# Fitting an antibody to the helical face of a MafI family immunity protein

How can a binder cover greasy side chains that lie among charged ones? On this MafI family immunity protein from an Acidimicrobiia bacterium, a mostly helical site mixed leucine, isoleucine and aromatic residues with many carboxylates and several arginines. Burying nonpolar surface is generally favorable, but burying a charge without a partner is costly.

The binder was an antibody Fv. HC and LC mark its heavy and light chain residues, numbered sequentially along each chain, and residues without a prefix belong to the target. All structures and binding effects were computed, and none was tested experimentally.

Target: MECSTSLAGVSDPCGLNGCALPWSSCDTGGMSAVDYDDLRGRLMALLIGFGDRLTAEQSRLGHEFLDHNELGLALEIMADWLAEDSAAIADSEHDAMVRLAADMGMDDRVVRVLGDIPRSG

Starting antibody: VH: EVQLVESGPGLVKPSETLSLTCTVSRFLISLLYWTWIRQPPGKGLEWIGGIDRSGSTYYSSWAKSRVTISVDTSKNQFSLKLSSVTAADTAVYYCARGHNISPSLYSRFDLWGQGTLVTVSS VL: DIQMTQSPSSLSASVGDRVTITCQSIKSIGTIIVGWYQQKPGKAPKLLIYEASTLQSGVPSRFSGSGSGTDFTLTISSLQPEDFATYYCAGYLSSSPPTTFGQGTKVEIK

Predicted structure:
């Protein structure tokens, strides 16, 4: 990792920018390959941490979304499931999901749904 | 990016079966809900039916006797068969992605194919 | 299948106008959920609004949806040149996938 992993970019539209490593500034919806790995890991930790607050079927589908890089959809459906089942979440879980929605540039709906989920502290 | 592409014959003779396939790329078809919607020339949109993750099918009341929707997970495709066609079945046919993971999202059709015109003519 | 009646069937408006389109269902048992779609000639429909009032990602904030029960409204707060199109509502009863589109509203240049 000899190149800076931030600030890659002056207006070089998917061209080579003097650094052999990152194509992370190439527009694929505003996300790089590094961003996908970080976001997926954070979402997977949440999915696992919800444990039996999700059904076995819900957990399996969540894993499939994450395995196929449907990260925004995975967050939306976890929020919907928790809200529909009134499954309580910790403040840290709520805040992590809100941060993920912001990092992925998601609309306000998921944050509103998260606000409907009971809090355990 | 996820893409949906309709394919099939553009011309079908009356009384025969209209057969279309939607190919889905960069998204596993087994994850969500998939629908067919049509639009006769100069007219509005008309929902035909869909198929969910479990293989359960849903049809509009007019479609139930003539329509079969099926999925081929190995090819990541789903299909429409409409039997006994007449000139009234001439339309642009769209495939679209739906969401059956929450009751409030069942008809959130957020991705559509480009559509394919099927003409029923002798 | 529920019925969705859309009005007006067409309207003429100028750039900058506020446009309101309504969609009404025949009364039925259960909760009706509505989405709104835009279609330009020769193109597939595009989702604008789902769950009656939730803006789809990437849709400009001049589009808004409102309503509940049997009466739903799409509003364009300040019409732009790219908004001249046909608009459809789509409704269904909660927990049931069968959907019905309204007849459409064509928004034309005055």
């Amino acid at each position: 990792m000899e190149c800076s992993t931030s600030l890659a970019g002056v207006s070089d539209p998917c061209g080579l920018n003097g650094c052999a490593l990152p194509w992370s500034s190439c527009d694929t919806g505003g996300m790089s390959a590094v961003d996908y790995d970080d976001l997926r890991g954070r979402l997977m930790a949440l999915l696992i941490g919800f444990g039996d607050r999700l059904t076995a079927e819900q957990s399996r589908l969540g894993h499939e979304f994450l395995d196929h890089n449907e990260l925004g959809l995975a967050l939306e459906i976890m929020a919907d499931w928790l809200a529909e089942d009134s499954a309580a979440i910790a403040d840290s879980e709520h805040d992590a999901m809100v941060r993920l929605a912001a990092d992925m540039g998601m609309d306000d709906r998921v944050v509103r749904v998260l606000g409907d989920i009971p809090r355990s502290g | 990016e996820v893409q949906l592409v309709e394919s099939g014959p553009g011309l079908v003779k009356p009384s025969e079966t209209l057969s279309l396939t939607c190919t889905v790329s960069r998204f596993l078809i087994s994850l969500l809900y998939w629908t067919w919607i049509r639009q006769p020339p100069g007219k509005g949109l008309e929902w035909i039916g869909g198929i969910d993750r479990s293989g359960s099918t849903y049809y509009s009341s007019w479609a139930k006797s003539r329509v079969t929707i099926s999925v081929d997970t190995s090819k990541n495709q789903f299909s429409l068969k409409l039997s006994s066609v007449t000139a009234a079945d001439t339309a642009v046919y769209y495939c679209a992605r739906g969401h059956n993971i929450s009751p409030s999202l069942y008809s959130r059709f957020d991705l559509w194919g480009q559509g394919t015109l099927v003409t029923v003519s002798s | 299948d529920i019925q969705m009646t859309q009005s007006p069937s067409s309207l003429s408006a100028s750039v900058g106008d506020r446009v309101t389109i309504t969609c009404q269902s025949i009364k039925s048992i259960g909760t009706i959920i509505v989405g709104w779609y835009q279609q330009k000639p020769g193109k597939a429909p595009k989702l604008l609004i789902y769950e009656a009032s939730t803006l789809q990602s990437g849709v400009p904030s001049r589009f808004s949806g409102s309503g509940s029960g049997t009466d739903f409204t799409l509003t364009i707060s300040s019409l732009q040149p790219e908004d001249f199109a046909t608009y459809y509502c789509a409704g269904y009863l909660s927990s049931s996938p069968p959907t019905t589109f309204g007849q459409g509203t064509k928004v034309e240049i005055k």

Each mutant was compared with the working design, the best so far, which was initially the starting antibody.

## HC S102Y

In CDR-H3, HC S102 hydrogen-bonded to E84. Swapping it for tyrosine reduced predicted binding. The mutant had no reliable pose, but the ring may have been too bulky for a spot where a short hydroxyl fitted.

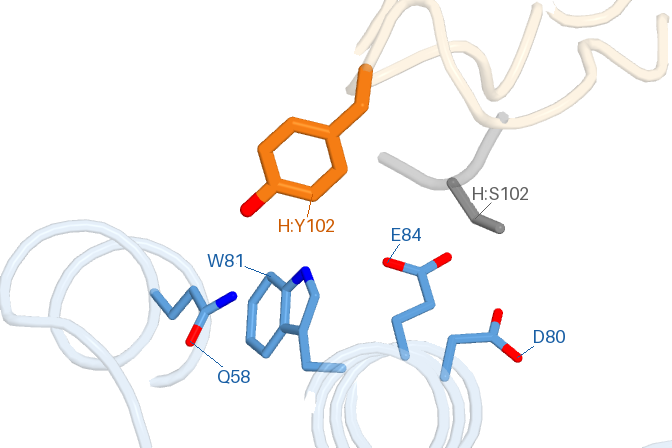
HC S102Y is overlaid on the earlier pose near D80, W81 and E84, with the old side chain gray, the new one orange and target residues blue. These views use one predicted model apiece and draw its polar contacts as dashes; only those that persist from model to model count as bonds in the text.

## LC E51L

LC E51, in CDR-L2, lay against R109 and formed a salt bridge with it. The leucine mutant scored below the working design. It could not be placed with confidence, though losing the arginine's countercharge was a plausible cause.

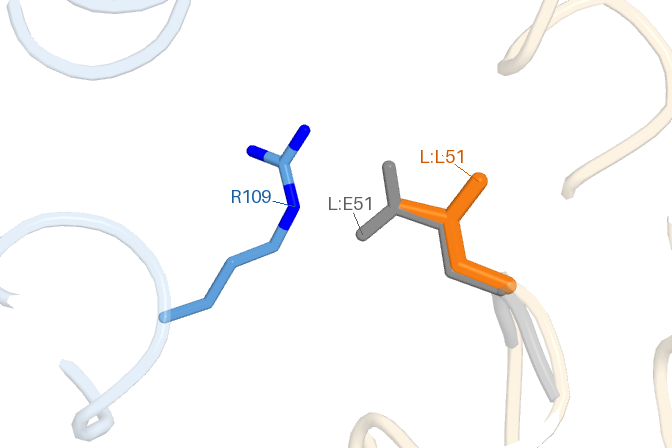
LC E51L is overlaid on the earlier pose beside R109.

## HC R53Y/I101V/S104R

HC R53 in CDR-H2 rested on L61, while in CDR-H3, HC I101 touched I77 and HC S104 grazed R109. Together the swaps improved predicted binding, and this mutant became the working design.

In a shifted pose, HC Y53 covered both E57 and L61. HC V101 kept I77 and added a backbone hydrogen bond to W81. HC R104 formed salt bridges with E84 and D116, although it sat near the like-charged R109. LC E51 no longer lay against R109 but kept its salt bridge. The new polar pairings probably helped, but no single swap could be credited.

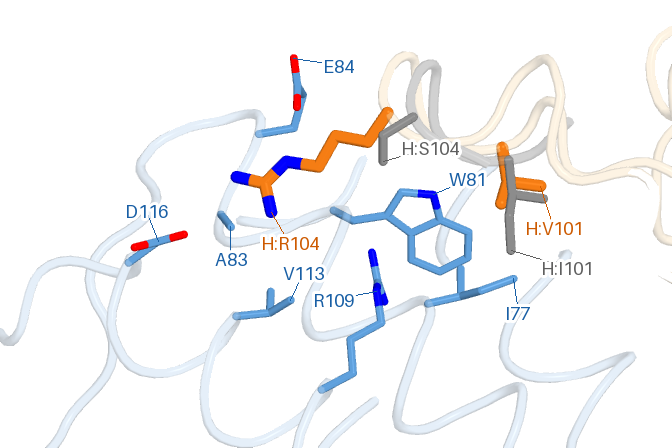
HC I101V and HC S104R are shown with I77, W81, E84, R109 and D116.

## HC L105R

HC L105, in CDR-H3, only brushed D80 and R109. With arginine there, predicted binding was essentially unchanged, and leucine stayed.

The pose moved, HC R105 bridged to E76 and D80 and lay on I77, and HC S102 regained its hydrogen bond to E84. Repulsion from nearby R109 and the cost of stripping water from charges may have cancelled these gains.

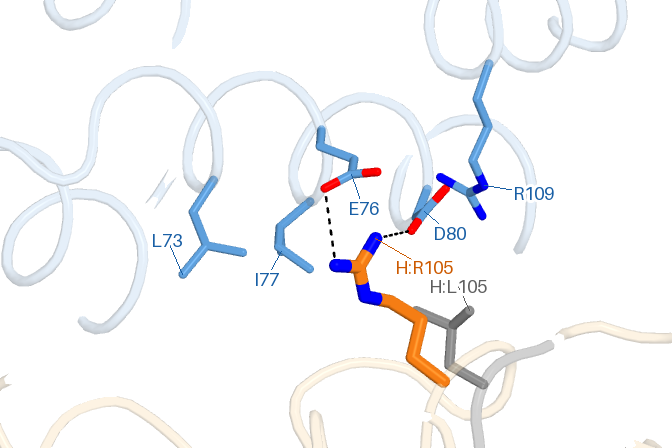
HC L105R is shown among E76, I77, D80 and R109.

## HC Y53M

HC Y53 lay across E57 and L61. Methionine scored below it. In the altered pose HC M53 touched only L61, suggesting that the broad tyrosine ring covered this patch better than a flexible chain.

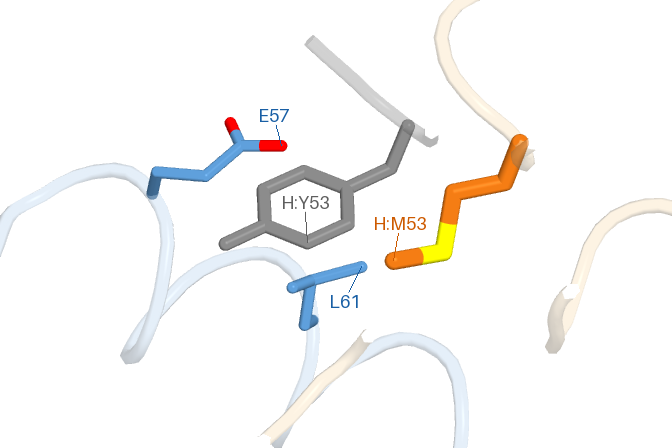
HC Y53M is shown with E57 and L61.

## HC L28R/Y53R/V101I

HC L28 in CDR-H1 leaned on H68, HC Y53 on E57 and L61, and HC V101 on I77, with its backbone bonded to W81. Predicted binding was sharply reduced by the combination, and no dependable pose emerged. Two swaps merely restored starting residues, which cast suspicion on the new charge at HC 28 without isolating it.

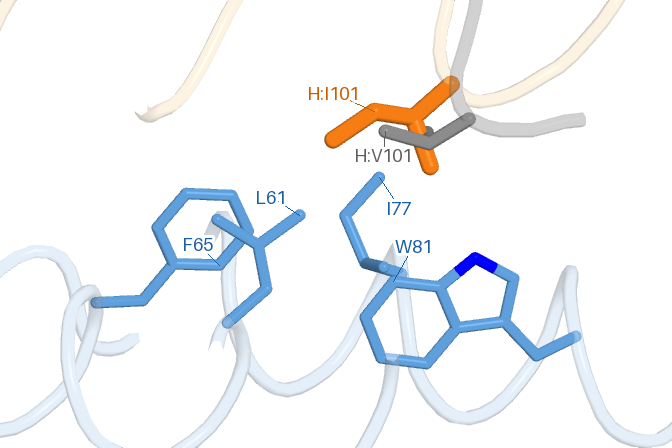
HC V101I is shown among L61, F65, I77 and W81.

## HC H99F/V101I/S102D

Within CDR-H3, HC H99 skimmed L73, HC V101 engaged I77 and W81, and HC S102 sat against D80. This mutant scored far below the working design, and its placement was uncertain. An aspartate near D80 and E84 would be expected to repel them, although the other swaps may also have contributed.

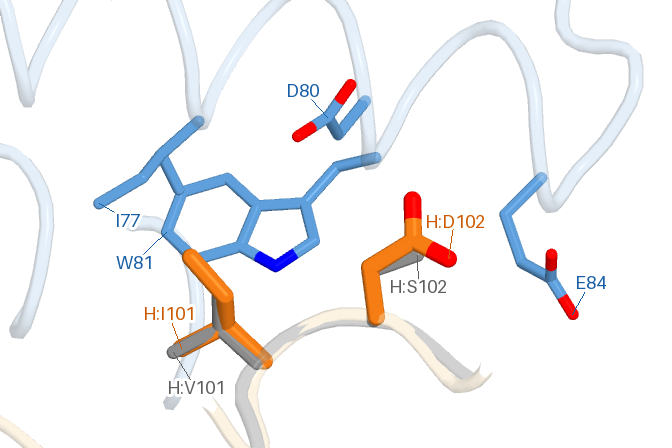
HC V101I and HC S102D are shown with I77, D80, W81 and E84.

## HC N100P/R104G and LC S95D

Neither HC N100 in CDR-H3 nor LC S95 in CDR-L3 touched the target consistently, whereas HC R104 paired with E84 and D116. The three swaps greatly reduced predicted binding and left no trustworthy pose. Glycine could not supply the salt bridges, and both it and proline might have reshaped the loop, but these effects could not be separated.

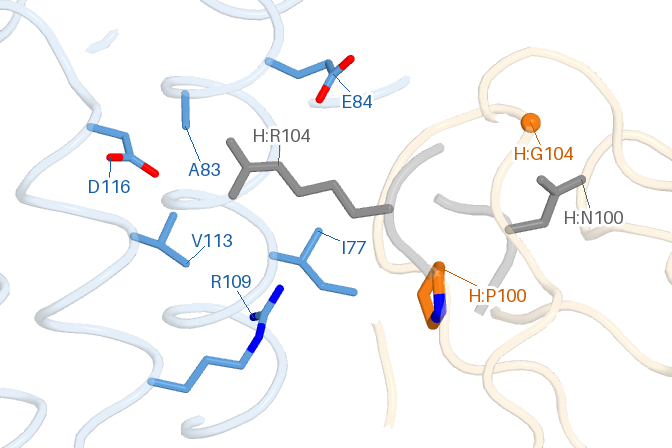
HC R104G and HC N100P are overlaid on the earlier pose near I77, E84, R109 and D116.

## LC Y50S

LC Y50, a framework residue just before CDR-L2, pressed against R109. Serine improved predicted binding by a wide margin and was carried into the working design.

LC S50 itself made no lasting contact, but the pose shifted. HC S102 hydrogen-bonded to D80, HC L105 settled on R109, and HC R104 was no longer close to that arginine, though HC R108 now was. Removing the ring seemingly let CDR-H3 seat better, so a residue that touches the target can still be in the way.

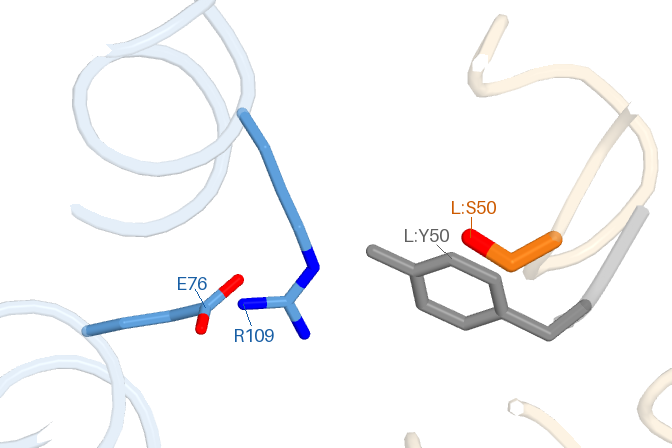
LC Y50S is shown with E76 and R109.

## HC F27S/L28Y and LC L55N

In CDR-H1, HC F27 covered E70 and L73 and HC L28 met H68, while LC L55 in CDR-L2 barely reached D107. The triple mutant scored well below the working design.

HC S27 hydrogen-bonded to E70, HC Y28 stayed on H68, and LC N55 remained marginal. As the pose changed, HC L31 reached H68 and LC T54 came off R109. Losing the phenylalanine's packing may have outweighed the new bond, though that swap was not tested alone.

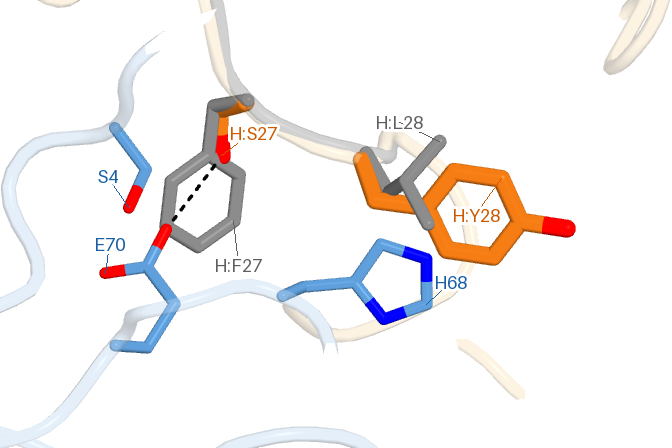
HC F27S and HC L28Y are shown with S4, H68 and E70, the old binder overlaid on the new pose.

## HC P103I

HC P103, in CDR-H3, rested on E84. The isoleucine mutant scored above the working design and replaced it.

HC I103 kept that packing and added a backbone hydrogen bond to E84. HC S102 also bonded to E84 and HC V101 reached L61, while HC R104 gave up its E84 salt bridge. Proline lacks a backbone NH, so the gain may have owed more to freeing a donor than to the isoleucine side chain.

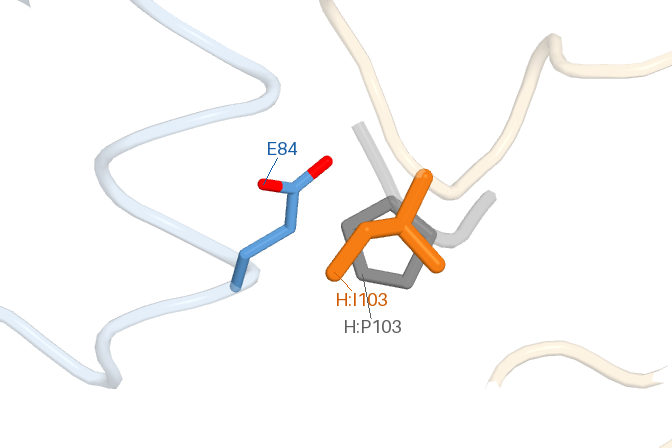
HC P103I is shown beside E84.

## HC L32Y

HC L32, in CDR-H1, made a nonpolar contact with L73. Predicted binding was much reduced with tyrosine.

HC Y32 instead lay on E70 and hydrogen-bonded to it, while HC F27 lost E70 and HC S102 lost its bond to E84. Other contacts appeared, HC L31 with H68, HC H99 with L73 and HC V101 with F65, but apparently could not replace the leucine's fit.

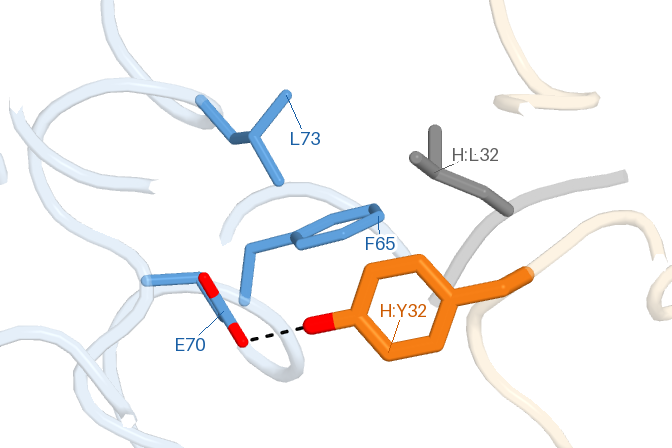
HC L32Y is shown with F65, E70 and L73.

## HC F27K

HC F27 rested its ring on E70. The lysine mutant scored far below the working design.

Despite the opposite charges, HC K27 formed no salt bridge with E70, making only a backbone hydrogen bond to H68. The pose shifted, bringing HC L32 onto F65 and taking HC V101 off L61. As with the earlier serine, the ring's packing seemed hard to replace with a polar group.

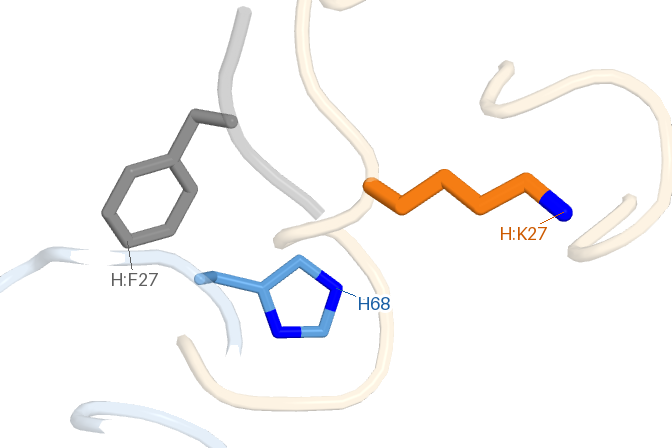
HC F27K is shown beside H68, with the old binder overlaid on the new pose.

## HC L32R

Here the leucine that touched L73 was swapped for arginine. Predicted binding was heavily reduced, and the complex could not be modeled reliably. Taken with the tyrosine result, this suggested a nonpolar spot with little tolerance for larger, more polar side chains.

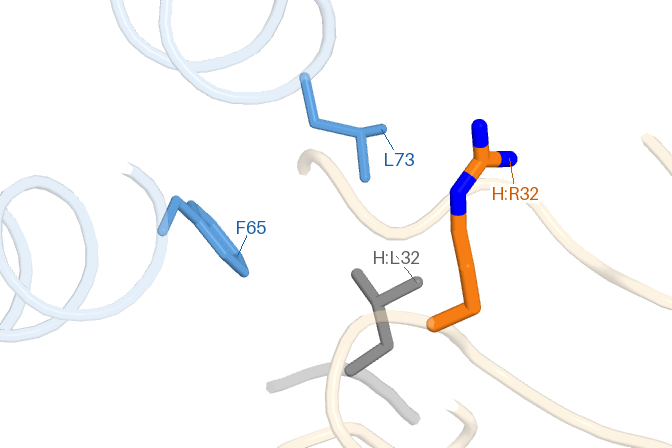
HC L32R is shown with F65 and L73.

## HC R108Y

HC R108, in CDR-H3, formed a salt bridge with E76 while lying close to R109. Tyrosine scored far below arginine. The pose moved and HC Y108 found no stable partner, so the salt bridge was probably worth more than any relief from repulsion.

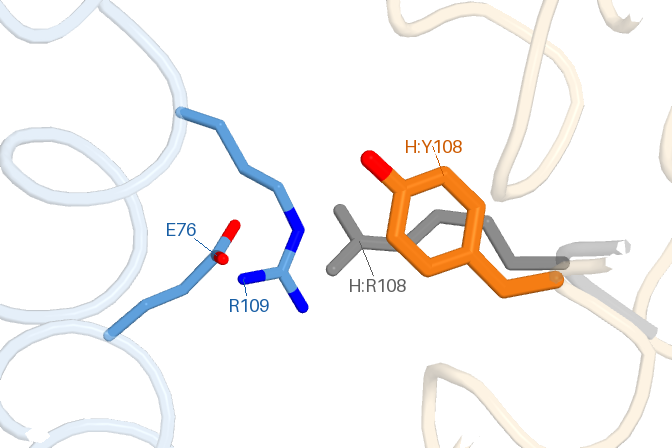
HC R108Y is shown with E76 and R109.

## The resulting design

The best design carried HC R53Y/I101V/P103I/S104R and LC Y50S. Its predicted binding was greatly improved over the start, and its interface was modeled with confidence.

Final antibody: VH: EVQLVESGPGLVKPSETLSLTCTVSRFLISLLYWTWIRQPPGKGLEWIGGIDYSGSTYYSSWAKSRVTISVDTSKNQFSLKLSSVTAADTAVYYCARGHNVSIRLYSRFDLWGQGTLVTVSS VL: DIQMTQSPSSLSASVGDRVTITCQSIKSIGTIIVGWYQQKPGKAPKLLISEASTLQSGVPSRFSGSGSGTDFTLTISSLQPEDFATYYCAGYLSSSPPTTFGQGTKVEIK

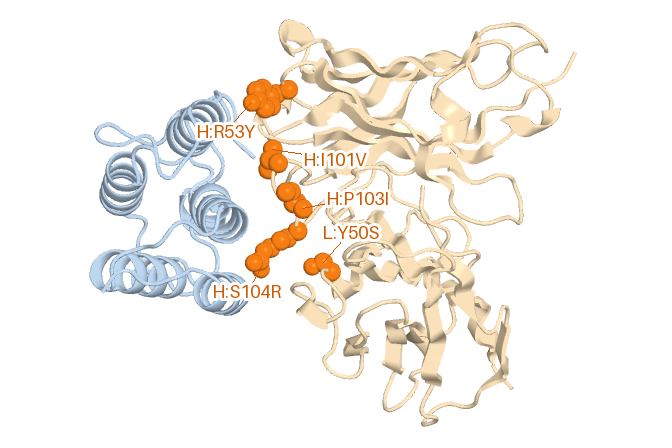
The final complex is shown with the target pale blue, the binder pale orange and side chains that differ from the start as orange spheres.

## What this target wanted from a binder

The predictions favored nonpolar packing from CDR-H1, with phenylalanine at HC 27 on E70 and leucine at HC 32 on L73. Leucines at HC 28 and 31 covered H68, E64 and F65, though neither was tested alone. In CDR-H2, tyrosine at HC 53 suited L61 and ultimately hydrogen-bonded to E57.

CDR-H3 carried much of the polar interface. The favored arrangement had a small hydroxyl at HC 102 for D80 and E84, an available backbone NH at HC 103, and arginines at HC 104 and 108 for D116 and E76. Valine at HC 101 packed on L61 and I77, although its individual benefit was unresolved. Around R109, the predictions preferred a carboxylate at LC 51 and a small residue at LC 50, with HC L105 and LC T54 supplying packing.

They argued against bulk at HC 102 or LC 50, against polar replacements at HC 27 or 32, and against removing the charge at LC 51 or HC 108. Extra salt bridges brought no predicted gain at HC 105, where the added positive charge also sat beside R109.